# Mutations in a minibinder designed against a Chlamydiota nicotinamidase

Target, nicotinamidase from Chlamydiota: MKVLIVVDMQNDFMPGGALGVAGADALVPIINELMKNFSIVVAVKDWHPKGHASFAIWPPHCVQETKGAEFVPGLNVDRFEKVFHKGTDLEIDSYSAFFDNAKARKTGLEEYLKSHQIDAITLVGMATDYCILYSAQDAVKLGFDVTVISDACRAINREPDDEKKAFDSMKSIGAKVI

Starting binder: RYKEYRKKLLEYPKKYPSPSFLDLFNQFQGQFVYAPRLVEKGELSEEEAEEMMEEAFEEFLEEVEELLQ

Predicted starting complex, target first:
Amino acid sequence: MKVLIVVDMQNDFMPGGALGVAGADALVPIINELMKNFSIVVAVKDWHPKGHASFAIWPPHCVQETKGAEFVPGLNVDRFEKVFHKGTDLEIDSYSAFFDNAKARKTGLEEYLKSHQIDAITLVGMATDYCILYSAQDAVKLGFDVTVISDACRAINREPDDEKKAFDSMKSIGAKVI
Amino acid sequence: RYKEYRKKLLEYPKKYPSPSFLDLFNQFQGQFVYAPRLVEKGELSEEEAEEMMEEAFEEFLEEVEELLQ
């Protein structure tokens, strides 16, 4: 059985958002269409308390219960069987959909996947060079068959070649990048 | 004291915005977040936590030197 995991499709990552990425809004119709090919679709959200430690490096974004943290309008959220929150600890971020950045605290995603006997996952959403990359790394280490759909991801590109490096890294660890 | 270590770790990904310094920061920051929590739970002494954090910080600085070469 395989699952589509929709990562961080939230207003703050869209054009005009606090951590906006040009072209990220084009993902909405792409991801909606992809959902039709999967029996199980789940979502993961950045869900930061006010004053989160990550705001030392990033603009404040995806703050709990704000417009910025909401799913992008038009996304088929009724397809989500479960929504997982990450980055909820005031003192530490969670780029991965599975663990905080210390690999100490879990989101619950691994337990969900295993309880549904899922061994193959497909990752889409924001951002190629951060949450997608880190999620792919953790998923491969956990023993999942990992697919990343490159056209259904967008990169922040803090540096110009970050997107290419992220995809190269995912391939090198055994994820399929299609 | 724990906050002081975390401020020092953050100086590097702020000064050097490359992914390598951000990755290094993330690799080490957890010890400075979780050690004080273990002390509060009684699972670690303050002396043990300080020793752990000093060793982690020294290792972090060694990795920073390697990146700067």

All structures and outcomes described here are computational predictions, untested by experiment.

## 1. L10K and N26F

With L10K and N26F, predicted binding is weaker. In the parent, binder L10 in helix 1 rests against target A56 and I57, while N26 in helix 2 hydrogen-bonds to target N101. The mutations put charge at a hydrophobic contact and remove a polar group, but the mutant cannot be placed reliably, so the cause is uncertain.

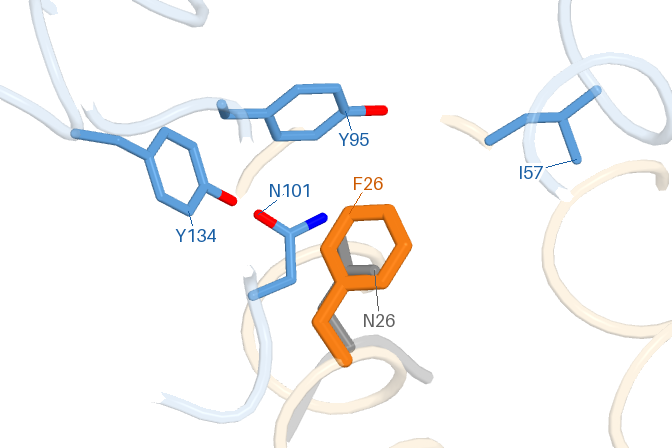
N26F near target I57, Y95, N101 and Y134, with the old side chain gray, the new one orange and target residues blue. Here and below, any dashes link polar atoms that lie close in one sampled model; the description keeps to bonds found in a majority of the models.

## 2. R6Y and P17A

R6Y with P17A gives a predicted loss. Binder position 6 trades its salt bridge with target E91 for packing and a hydrogen bond to that residue's backbone. In the binder's loop, A17 meets target R158, which proline only grazed, while L10 loses target I57. The new contacts may not make up for those lost.

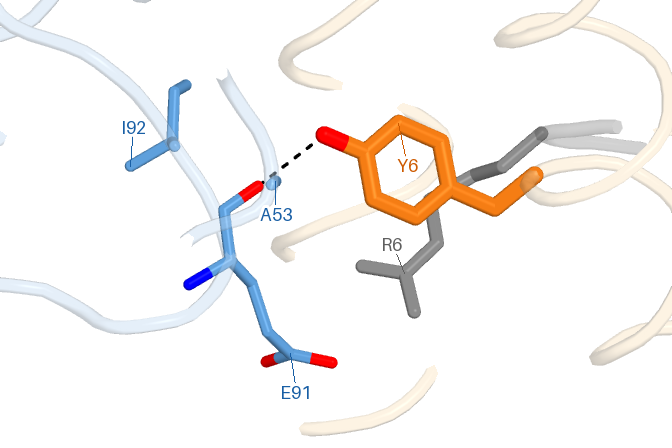
R6Y with target A53, E91 and I92.

## 3. P13N and K14R

The modelled interaction gets weaker with P13N and K14R. The original helix 1 residues, P13 and K14, lie against target I57 and A56, respectively. Polar asparagine may suit the isoleucine less well than a proline ring does, although the mutant's position is too uncertain to confirm this.

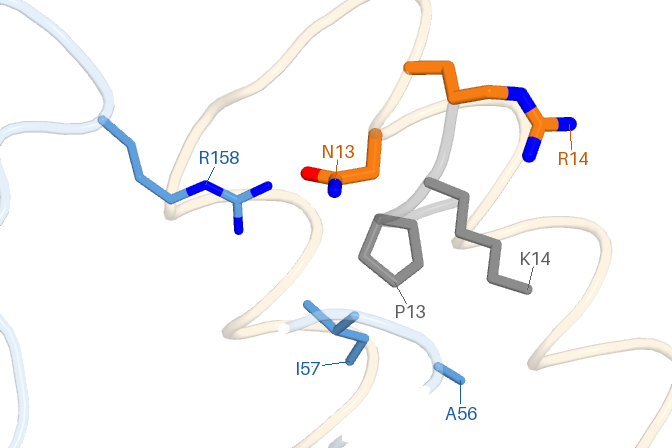
P13N and K14R with target A56, I57 and R158.

## 4. P19V and D23P

P19V and D23P together decrease predicted affinity sharply. In the parent's helix 2, P19 touches target E159 and D162, and D23 hydrogen-bonds to target Y134. Proline at 23 cannot supply that bond and could distort the helix. With no dependable pose for the mutant, this remains conjecture.

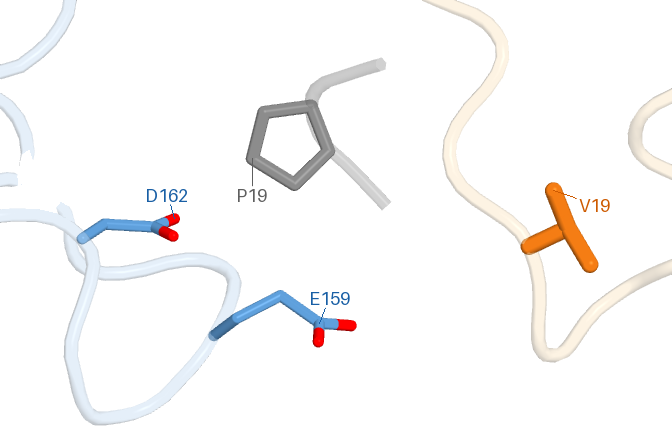
P19V, overlaid on the parent's pose, with target E159 and D162.

## 5. P19R and Q29H

For P19R with Q29H, predicted binding is stronger. Where proline only touched acidic residues, binder R19 forms a salt bridge with target D162 and lies against target Y130. H29 keeps glutamine's contact with target I92. The charge pairing is a plausible cause, though the mutations are not separated here. Both enter the parent.

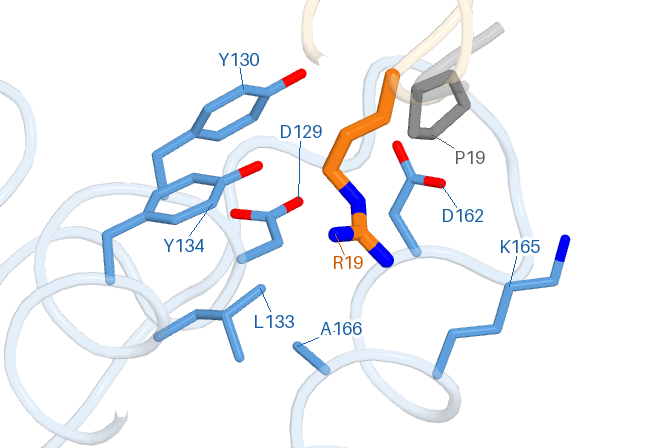
P19R with surrounding target residues, including Y130, Y134 and D162.

## 6. R19N

R19N brings a predicted loss. The binder's asparagine stays against target Y130 and hydrogen-bonds to it and to the backbone of target D129, but the salt bridge with D162 disappears. Neutral hydrogen bonds apparently cannot replace the charge pair, and the parent keeps arginine.

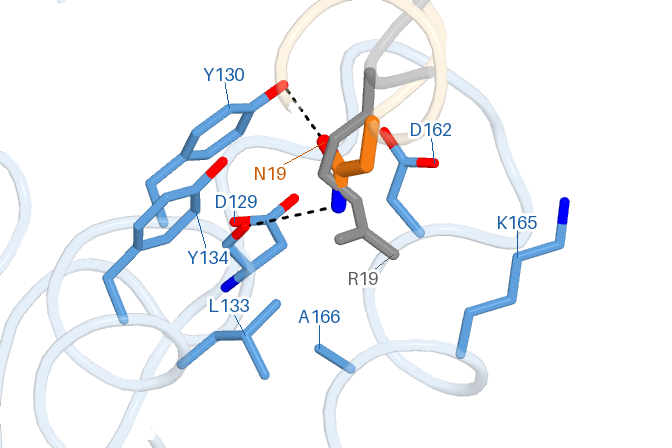
R19N with neighbouring target residues, including D129, Y130 and D162.

## 7. Y34L

The modelled interface deteriorates with Y34L. Binder Y34, in helix 2, hydrogen-bonds to D100 and covers A102 and A104 in a target loop. Leucine retains only A104, suggesting that this site rewards the ring's reach, its hydroxyl, or both.

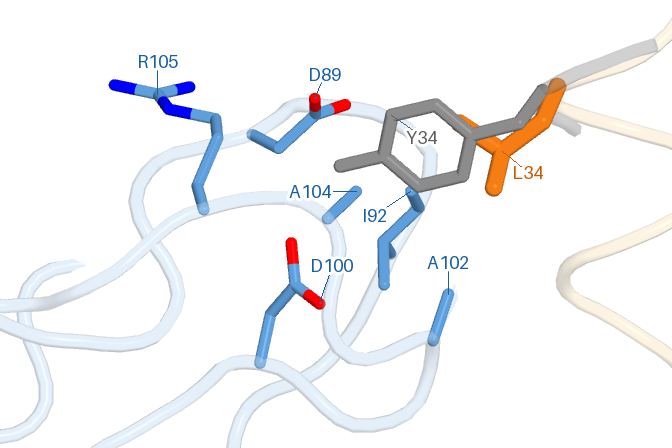
Y34L beside target residues including D100, A102 and A104.

## 8. F25Y

F25Y increases predicted affinity. Either ring at this helix 2 position sits against target I57, and the added hydroxyl has no evident target partner. Binder H29 gains a hydrogen bond to the backbone of target E91, so the benefit may be indirect. Y25 is carried forward.

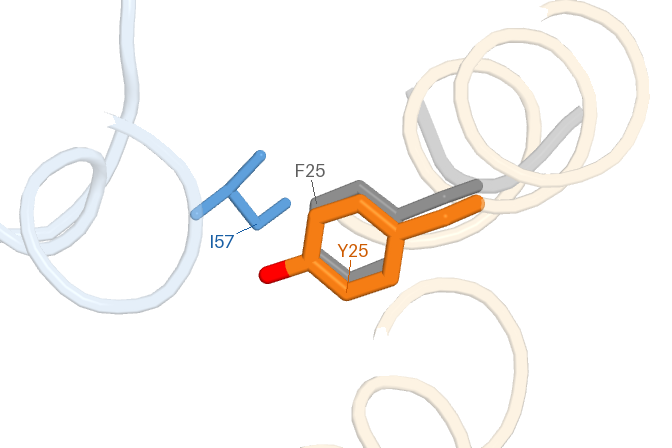
F25Y next to target I57.

## 9. R6L and R37K

Combining R6L and R37K makes predicted binding weaker. Binder L6 gives up arginine's salt bridge with target E91 and finds no lasting partner. In helix 2, R37 paired with both target D89 and E91, whereas lysine holds only E91, perhaps because its charged group is smaller. Several other contacts also lapse, including binder Y25 with target I57, so the loss cannot be assigned to either mutation.

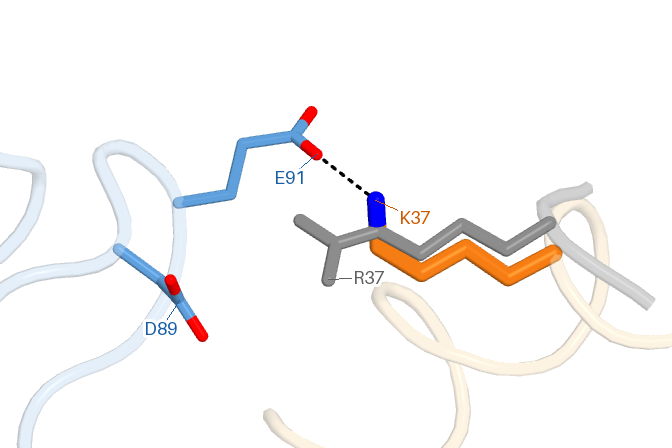
R37K with target D89 and E91.

## 10. R19H and G30A

Predicted affinity decreases with R19H and G30A. In the current parent, R19 pairs with target D162 and hydrogen-bonds to target D129, Y134 and E159. Histidine keeps the D129 backbone bond and touches D162 without a salt bridge. Binder A30, in helix 2, meets target A102, which glycine scarcely reached, but this evidently does not offset the losses.

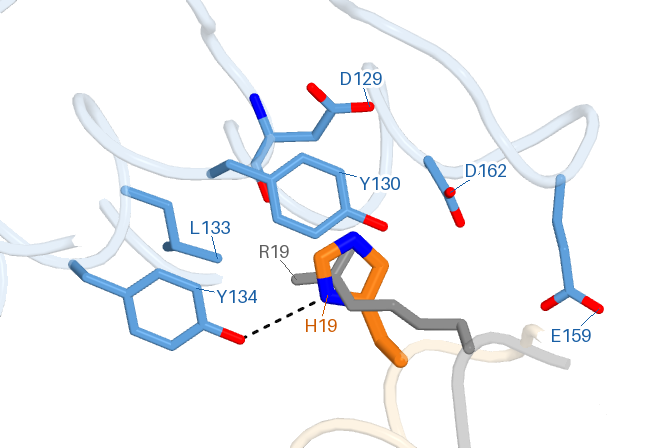
R19H with target D129, Y130, L133, Y134, E159 and D162.

## 11. L22I and Y34L

The L22I and Y34L mutant shows a predicted loss. In helix 2, I22 keeps leucine's contacts with target I57, W58 and R158 but exchanges Y130 for Y95. Binder L34 again retains only target A104, and R19 loses its salt bridge with target D162. Since Y34L is unfavorable alone, the effect of L22I is unresolved.

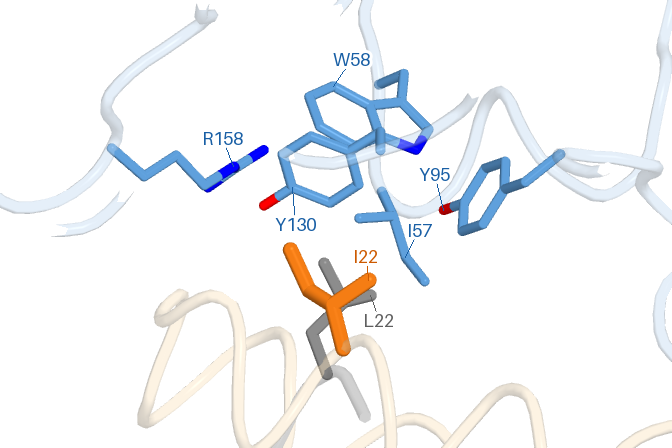
L22I among target I57, W58, Y95, Y130 and R158.

## 12. G30V

With G30V, the modelled interaction gets weaker. The binder's valine contacts target I92, N101 and A102, where glycine had little contact. However, binder D23 loses its hydrogen bond to target Y134, and K14 separates from target A56. The added bulk may shift the binder enough to disturb contacts farther away.

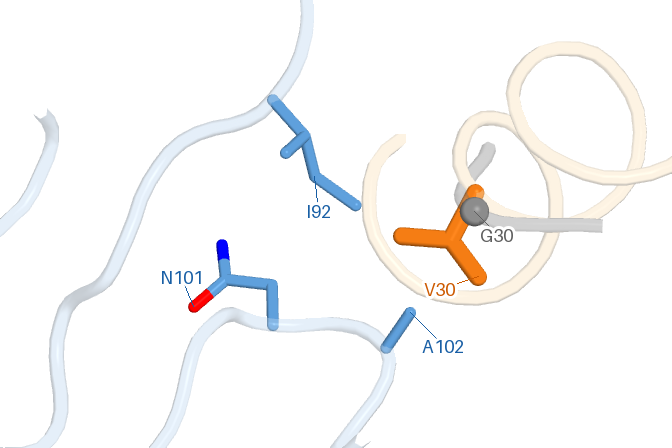
G30V with target I92, N101 and A102.

## 13. R19H

On its own, R19H makes predicted binding weaker. Shorter and mostly neutral, histidine again lacks the salt bridge with target D162 and the hydrogen bonds to target Y134 and E159. Binder L22 also loses target I57 and R158. R19H could therefore account for the loss in mutant 10 without any contribution from G30A.

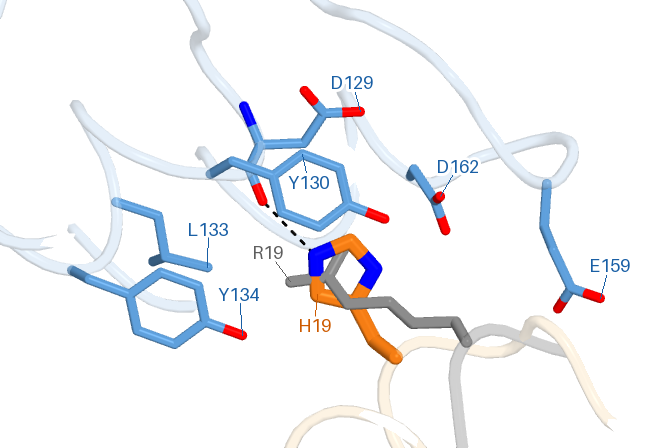
R19H as a single mutation, with target residues including Y134, E159 and D162.

## 14. R19I

R19I causes the modelled interface to deteriorate. Isoleucine only brushes target D129, Y130, L133 and D162, and makes none of arginine's polar interactions. Together with the asparagine and histidine mutants, this suggests that binder position 19 needs length and positive charge.

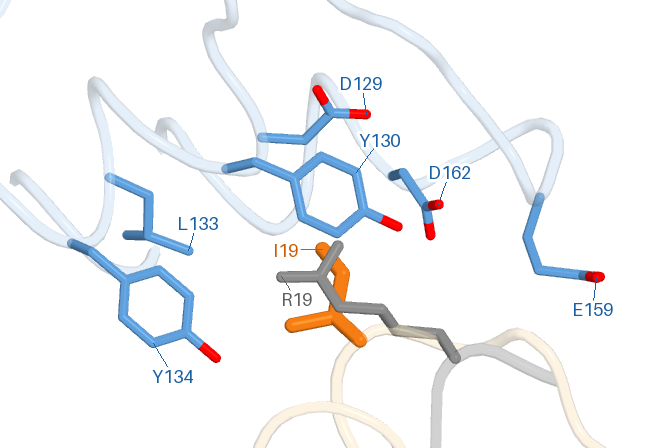
R19I with target D129, Y130, L133, Y134, E159 and D162.

## 15. R6L and N26D

R6L with N26D yields a predicted gain. Binder L6 again forfeits the salt bridge with target E91, but binder Y2 now hydrogen-bonds to that residue. N26 in the parent touches and hydrogen-bonds to target Y95, and D26 does the same, possibly as a better acceptor. Binder R19 exchanges its hydrogen bond to target Y134 for one to Y130. The contacts do not clearly explain the gain, and neither mutation is tested alone. Both are retained.

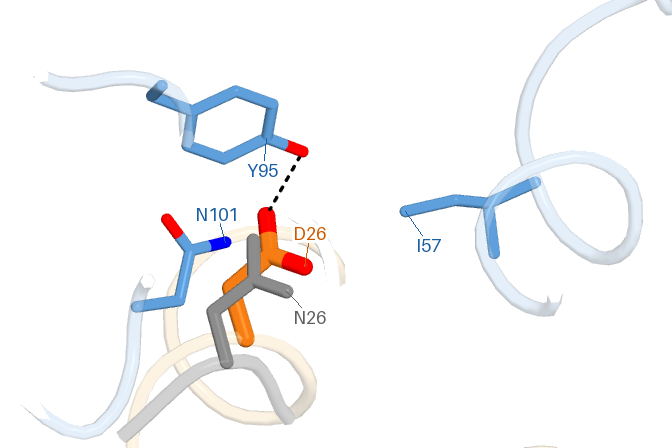
N26D with target I57, Y95 and N101.

## Final design and target preferences

Mutant 15 is the best overall, carrying R6L, P19R, F25Y, N26D and Q29H. Its interface is modelled with confidence, and its predicted binding is much stronger than that of the starting binder.

Final binder: RYKEYLKKLLEYPKKYPSRSFLDLYDQFHGQFVYAPRLVEKGELSEEEAEEMMEEAFEEFLEEVEELLQ

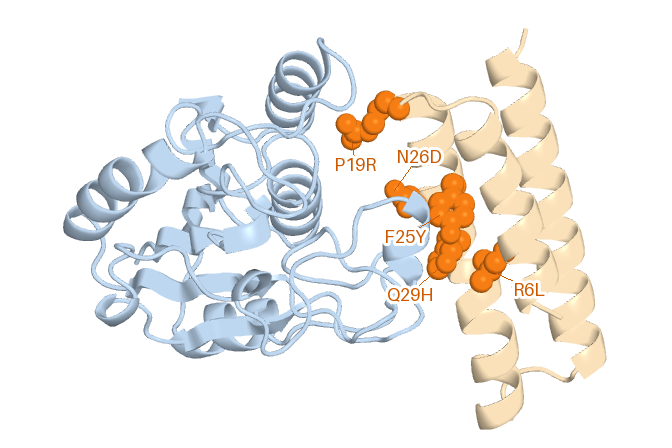
The final complex, with the target pale blue, the binder pale orange and side chains that differ from the start as orange spheres.

The predictions favor an interface carried mainly by binder helix 2. Single mutations support arginine at 19, paired with target D162 beside Y130; tyrosine at 34, bonded to target D100 and covering A102 and A104; and tyrosine over phenylalanine at 25, against target I57.

With less direct evidence, they favor arginine at 37 for target D89 and E91, aspartate at 26 for target Y95, and leucines at 10 and 22 for the target's A56 and I57 patch. The salt bridge from binder position 6 appears dispensable, at least alongside D26.

Changes to avoid, as modelled, are shorter or uncharged residues at 19, leucine at 34 and valine in place of G30. Proline at 23 is also suspect, although it appears only together with P19V.